# Nanobody design against a eukaryotic FGGY carbohydrate kinase N-terminal domain-containing protein

Target sequence: MVGRSSLPDGALFLGLDSSTQSVKATVLSNELIIVASETVNFDSELPHYKTEGGVYRDPTDDGRIYSPTIMWVEALELLLEKLKPKINFSKVVAVSGSGQQHGSVYWKKGGQAVLSSLDPGKSLASQLKDAFSTMDSPIWMDSSTTKQCREIENAVGGALELSKLTGSRAYERFTGPQIRKIYQTAPHIYENTERISLVSSFMASILAGCYASIDETDGAGMNLMDINKRTWSKAVLEVHPLSV

Starting nanobody, numbered sequentially along the chain: QVQLVESGGGVVQPGRSLRLSCAASGSFFIEIIMGWYRQAPGKQRELVASIDVDTGPTNYADSVKGRFTISRDNSKNTMYLQMNSLKPEDTAVYYCYADVFELDSFGDLERHLYWGQGTQVTVSS

Folding the sequences together gives this model.
Amino acid sequence: MVGRSSLPDGALFLGLDSSTQSVKATVLSNELIIVASETVNFDSELPHYKTEGGVYRDPTDDGRIYSPTIMWVEALELLLEKLKPKINFSKVVAVSGSGQQHGSVYWKKGGQAVLSSLDPGKSLASQLKDAFSTMDSPIWMDSSTTKQCREIENAVGGALELSKLTGSRAYERFTGPQIRKIYQTAPHIYENTERISLVSSFMASILAGCYASIDETDGAGMNLMDINKRTWSKAVLEVHPLSV
Amino acid sequence: QVQLVESGGGVVQPGRSLRLSCAASGSFFIEIIMGWYRQAPGKQRELVASIDVDTGPTNYADSVKGRFTISRDNSKNTMYLQMNSLKPEDTAVYYCYADVFELDSFGDLERHLYWGQGTQVTVSS
């Protein structure tokens, strides 16, 4: 590669792909060669959550589909533990995710601030267990928000026009109707919510907190170009193994 | 940045009516809830009425049910509070509010509460 004067030798790029069923990491060299790959399947590797296809389905609530937020935290931690013997995390210069979304995370007031003080000696799940206004993260397949979806589709010119929008508008397509339903059916959760992230943004925020904690502790800097900006699509180079 | 401009407050006799208005203007945001809070001297601010701006569900404090009606004119982006059968205990500063989610520079939705400056309603003989 010509013109890479700002990248350290051995630079690595970490791509995350989260789906309803699993989270996958692919680590690329600066020559776009896969140097490590790991997956965590929620049902088989975190069976204590008792999910089916990574979700719960509520037959009594208009096709309500949700995932336990803390399951994603635990899955990310397990994924990083699987990667630990395979790569040098200090060489990771960028993290990216797919543009695909499948769920959203509801941070309670003050909850996201925990990421600035993570203790590497404790599990991520134990440190984040009280950070959310709800542990029941709504999922893209949730059809119970059809009324709210149609209200947003009308605002943006219909379902076809919505599907043509880029990733920065994913919140309007799926999260708006879910917020309205929570306000209408669980107002105490709504009142305690201060911030909402897509799953991909959520995982980037956790990684940023993890790297910031390491950086403070041993004084070594980590050059994760866009993790504090949470700009997923701009951090992916030429290969998209996470889109599968 | 949302701006809320209230109007319609004043001094009225018990049993009379007032209509408060709240005009909202500003940049892009996702509006979820608008409504009215009030604060009497020496008391905490309390919810009076709220409305979901897209679907129209309404919520009223028990003390105003049957007497107050919240509504919205979407064409004018204006919310109204019709206050009938006013009582001396309705005397307060009435604040318009909007509860919104705004897209931040990082792509998350951040919740913001916007408040008007308040309009005085006084019910006395």

Nothing here is measured in a laboratory: all structures and outcomes are computed predictions.

## The CDR3 loop

With F to D at position 106, the binder is predicted to bind the target less tightly than the starting design. The original F106 has no consistent contact with the target, and the variant cannot be placed reliably, so the contacts do not explain the loss. The starting design remains the running best.

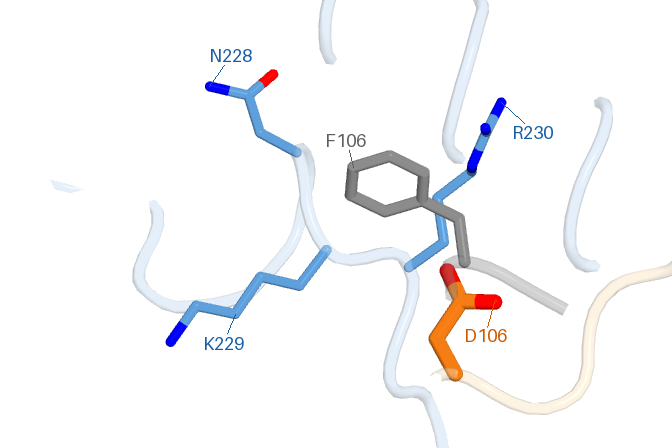
F to D at position 106, overlaid on the earlier pose near target N228, K229 and R230, with the old side chain gray, the new one orange and target residues blue. Only one of the repeated predictions is pictured each time, with dashes for its possible hydrogen bonds; the text goes by what most predictions agree on, which may be fewer bonds.

Once D to F at position 104 is introduced, the modelled binder holds the target far more loosely. Binder D104 forms a salt bridge with target R195, which an uncharged aromatic ring cannot reproduce. The variant has no dependable pose and is dropped, suggesting that this charge pair helps anchor the loop.

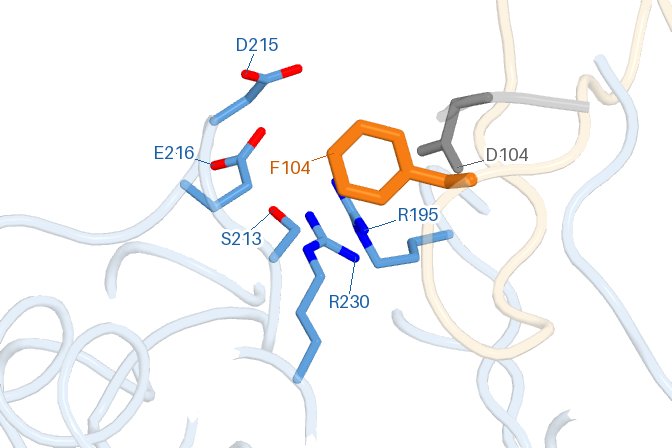
D to F at position 104, with target R195, S213, D215, E216 and R230.

Once D to Y at position 99 and L to W at position 109 are in the sequence, predicted affinity is much lower. Binder D99 hydrogen-bonds to target Y190, while binder L109 rests against target Y171 and T175 and pairs its backbone with that of I196. Both replacements add bulk and may crowd the interface, but with no reliable pose, neither can be singled out. Neither is kept.

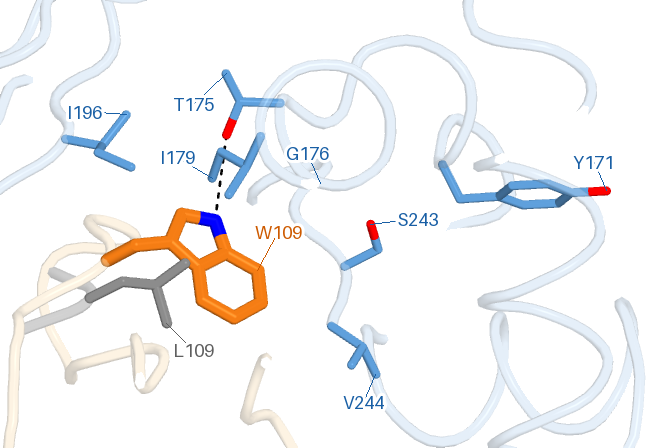
L to W at position 109, with target Y171, T175, G176, I179 and I196.

## CDR1 and the target's helices

The complex carrying F to Y at position 28 and I to L at position 30 is predicted to be tighter than the running best. Binder F28 only grazes target E172, and Y28 has no lasting contact. Binder L30 keeps the light contacts of I30 with target E172 and R180 and also brushes G176 and I179, while binder L109 leaves target T175.

Leucine branches farther from the backbone than isoleucine and may fit this helix better, but such faint contacts explain little, and the replacements are not separated. Both enter the running best.

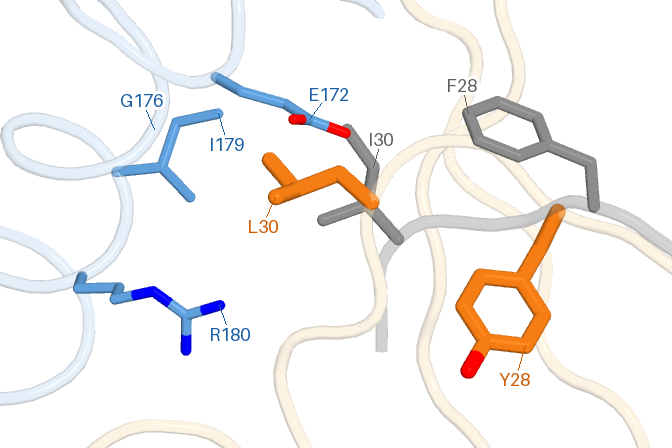
F to Y at position 28 and I to L at position 30, with target E172, G176, I179 and R180.

## The target's surface from Y183 to S201

With I to M at position 33 and R to E at position 111, predicted binding is far weaker. Binder I33 lies against target Y183. Binder R111 forms a salt bridge with target E191 and hydrogen-bonds to the backbone of Y190, E191 and T193. Glutamate would bring a negative charge to this acidic patch, a plausible cause, although M33 may contribute. The variant has no trustworthy pose and is set aside.

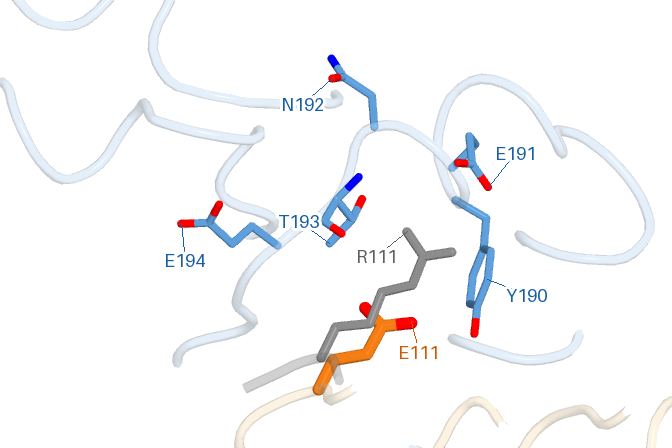
R to E at position 111, overlaid on the earlier pose, with target Y190, E191, T193 and E194.

Once D to Q at position 108 and E to Q at position 110 are made, the binder is expected to bind more loosely. Both original residues form salt bridges with target R195, and D108 also pairs with target R230. In a shifted pose, Q108 hydrogen-bonds to target Q112, R195 and S197, and Q110 to R195 and the E194 backbone. Neutral hydrogen bonds seem a poor substitute for charge here, though the individual effects are unknown. The running best keeps both acids.

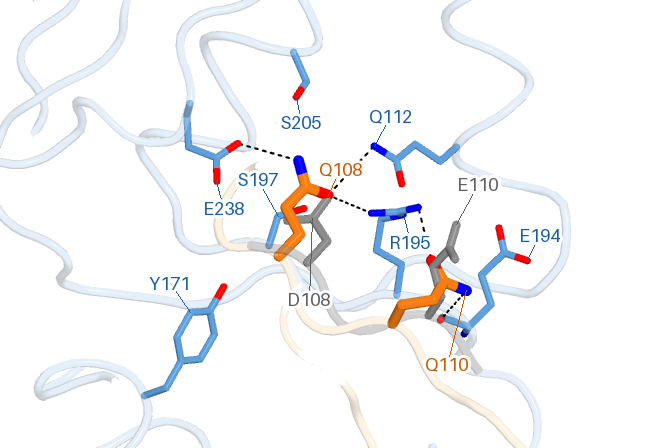
D to Q at position 108 and E to Q at position 110, with target Q112, E194, R195 and S197.

Once R to Y at position 111 is in the sequence, computed affinity is much lower, and no convincing pose emerges. This replacement stands alone, so it shows that the position matters. Tyrosine cannot form the salt bridge with target E191 and probably cannot match arginine's hydrogen bonds to the surrounding backbone. Binder R111 stays.

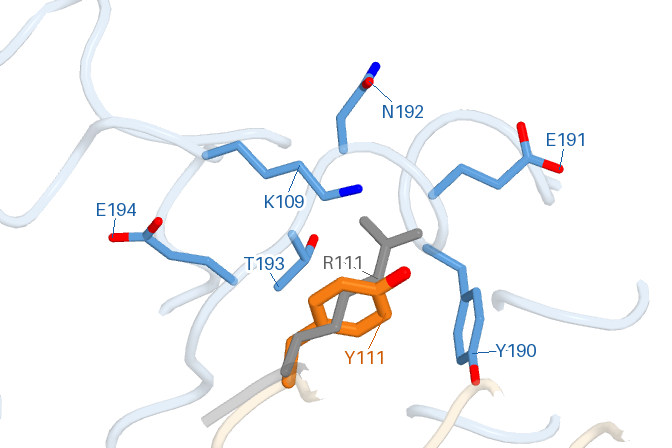
R to Y at position 111, with target K109, Y190, E191, T193 and E194.

The variant with F to W at position 101 forms a complex predicted to be tighter than the running best. Binder F101 sits against target I179, Y190 and I196. W101 retains these contacts, extends to T193, E194 and R195, and hydrogen-bonds to Y190. The larger indole probably fills this largely hydrophobic site better while offering a hydrogen-bond donor.

Elsewhere, binder D54 gains contact with target A155, and binder E31 loses its backbone hydrogen bond to target R180. W101 is carried forward.

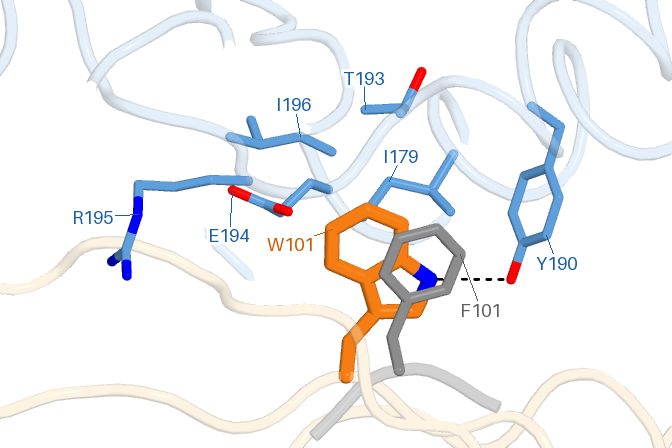
F to W at position 101, with target I179, Y190, T193, E194, R195 and I196.

## Around target Y171 and along CDR3

With F to S at position 29, the modelled binder binds less tightly. In the running best, binder F29 covers target Y171, E172 and G176, whereas the small, polar serine makes no sustained contact. Binder L109 also moves from target Y171 to T175, and binder D108 loses its salt bridge with target R230. The ring may therefore both bury surface and steady CDR3, and it is retained.

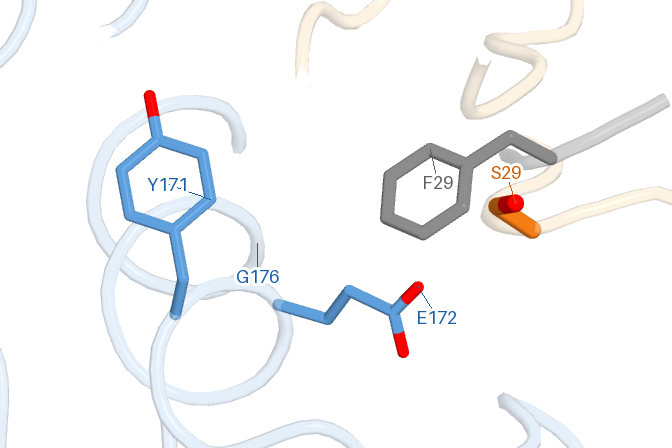
F to S at position 29, with target Y171, E172 and G176.

Once L to P at position 109 is made, the binder is predicted to bind more loosely. Binder P109 keeps a backbone hydrogen bond with target I196 and nestles against that residue, but gives up leucine's contact with Y171. The pose shifts, and binder F29 and L103 lose Y171 too. Leucine's size and flexibility seem to suit this spot, consistent with the earlier tryptophan variant, and L109 stays.

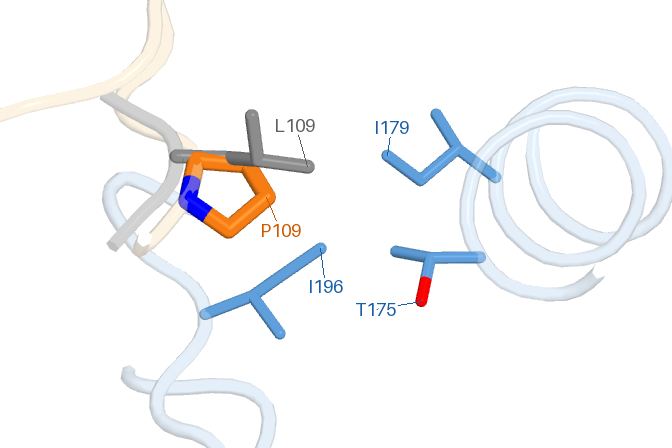
L to P at position 109, with the old binder overlaid on the new pose beside target T175, I179 and I196.

Once F to L at position 106 and R to A at position 111 are in the sequence, expected affinity is lower. Binder F106 by now lies against target R230, T231 and W232, while L106 instead meets Y211 and hydrogen-bonds through its backbone to S213. Binder A111 keeps the backbone pairing with target E194 but loses all of arginine's side-chain contacts. That loss fits the other results at position 111, though L106 may share responsibility. Both replacements are dropped.

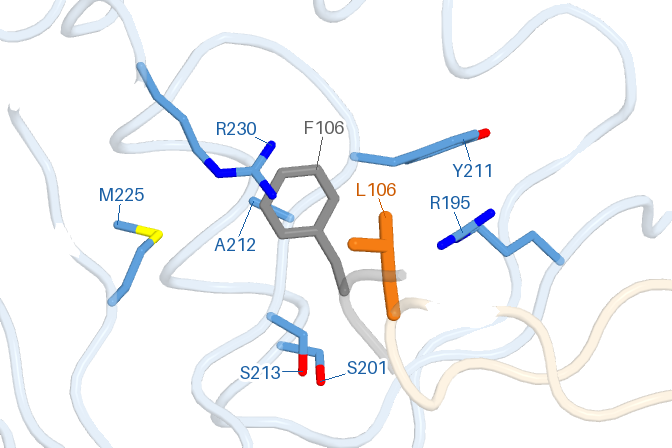
F to L at position 106, with target Y211, A212, S213 and R230.

## CDR2 and the other loop contacts

The complex carrying D to A at position 54 is predicted to be tighter than the running best. Binder D54 touches target E151, A155 and R180 and forms a salt bridge with R180, while A54 touches only E151. Binder L30 now reaches target I152, and binder I32 gains contact with target I179.

Removing a negative charge beside E151 may outweigh the lost salt bridge, particularly as binder D52 still pairs with R180. A54 joins the running best.

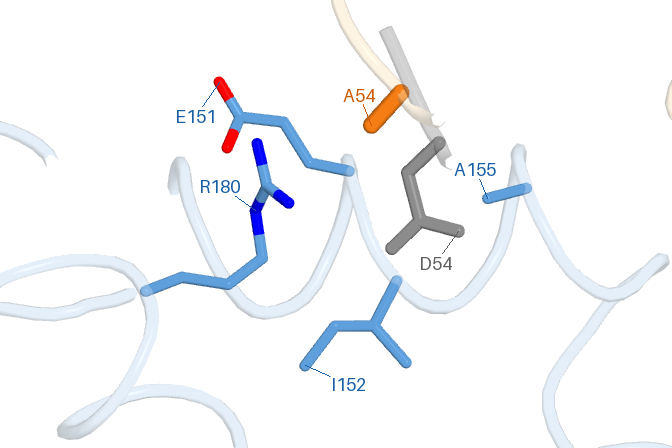
D to A at position 54, with target E151, I152, A155 and R180.

With V to A at position 53, predicted binding is about as tight as before. Either side chain only skims target A155, so trimming it probably removes little. Binder Y28 gains contact with target L162 without evident benefit, and the running best keeps V53.

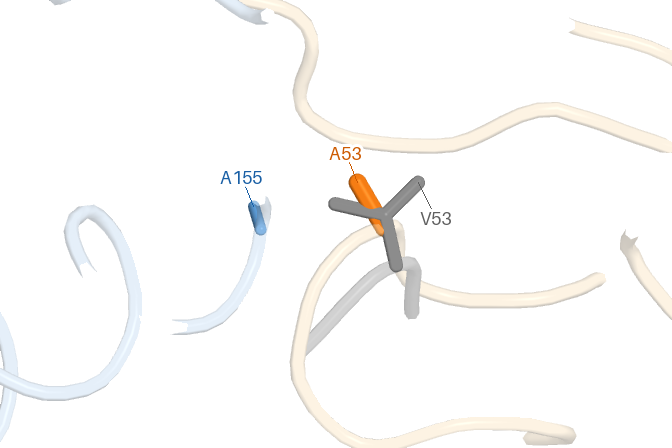
V to A at position 53, with target A155.

Once L to I at position 30 and F to W at position 106 are combined, the modelled binder binds more loosely. Binder L30 fits against target I152, G176 and I179, whereas I30 only brushes L162 and G176, and neighbouring binder F29 loses target T166 and Y171. Binder F106 now merely grazes target S201 and K229, while W106 lies against A212 and hydrogen-bonds to its backbone. Poorer CDR1 packing could account for the decline, but neither replacement is isolated, and neither is kept.

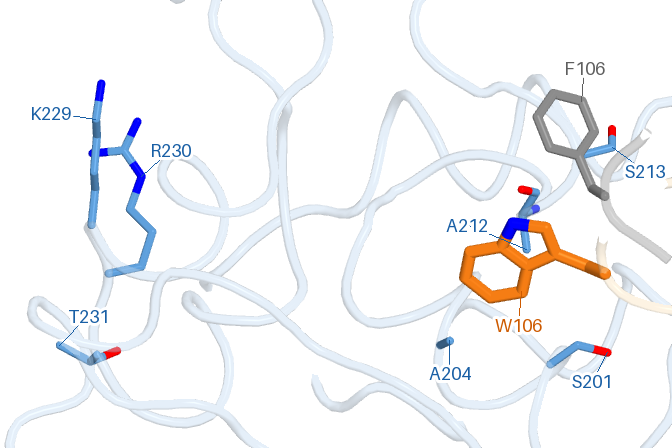
F to W at position 106, with target S201, A212, S213 and K229.

Once D to M at position 52 is in the sequence, predicted affinity is much lower. Binder D52 forms a salt bridge with target R180. Methionine lies against R180, Y183 and Q184, and binder V53 gains a backbone hydrogen bond to R180, but neither offers a counter-charge. With position 54 already neutral, D52 is probably the charge partner R180 needs, and it stays.

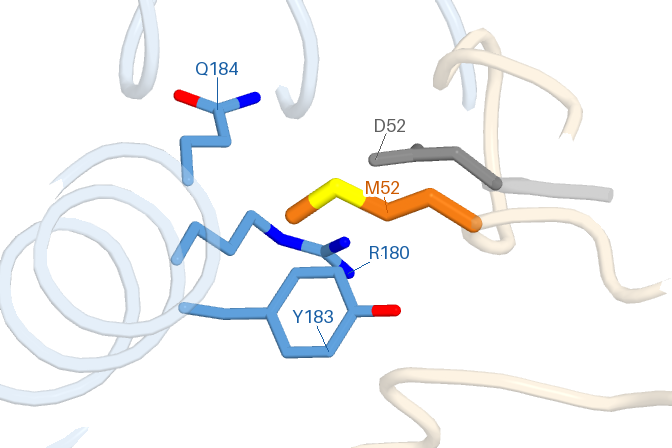
D to M at position 52, with target R180, Y183 and Q184.

## The overall best design

The best design carries F to Y at position 28, I to L at position 30, D to A at position 54 and F to W at position 101. It has a confidently modelled interface and is predicted to bind far more tightly than the starting nanobody.

Its sequence: QVQLVESGGGVVQPGRSLRLSCAASGSYFLEIIMGWYRQAPGKQRELVASIDVATGPTNYADSVKGRFTISRDNSKNTMYLQMNSLKPEDTAVYYCYADVWELDSFGDLERHLYWGQGTQVTVSS

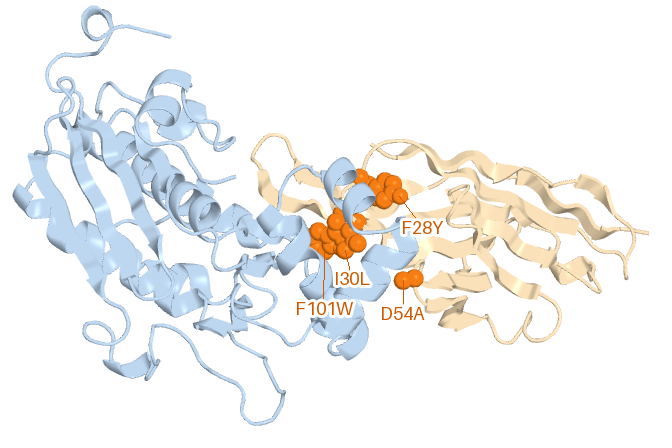
The whole final complex, with the target pale blue, the binder pale orange and side chains that differ from the start as orange spheres.

## What this target wants from a binder

The predictions favor well-placed charges: binder D52 against target R180, binder R111 against target E191 and its neighbouring backbone, and binder D104, D108 and E110 around target R195. The last two are tested only together.

They also favor aromatic bulk at binder W101, between target I179, Y190 and I196, and at binder F29, over target Y171 to G176. Leucine appears to suit position 109 and probably position 30. A small, neutral residue is preferred at position 54, and position 53 tolerates alanine.

The models argue against removing the anchoring charges, placing an acid beside target E151, putting serine at position 29 or putting proline at position 109. Every variant that replaces binder F106 also fares worse, although its shifting contacts leave the reason unclear.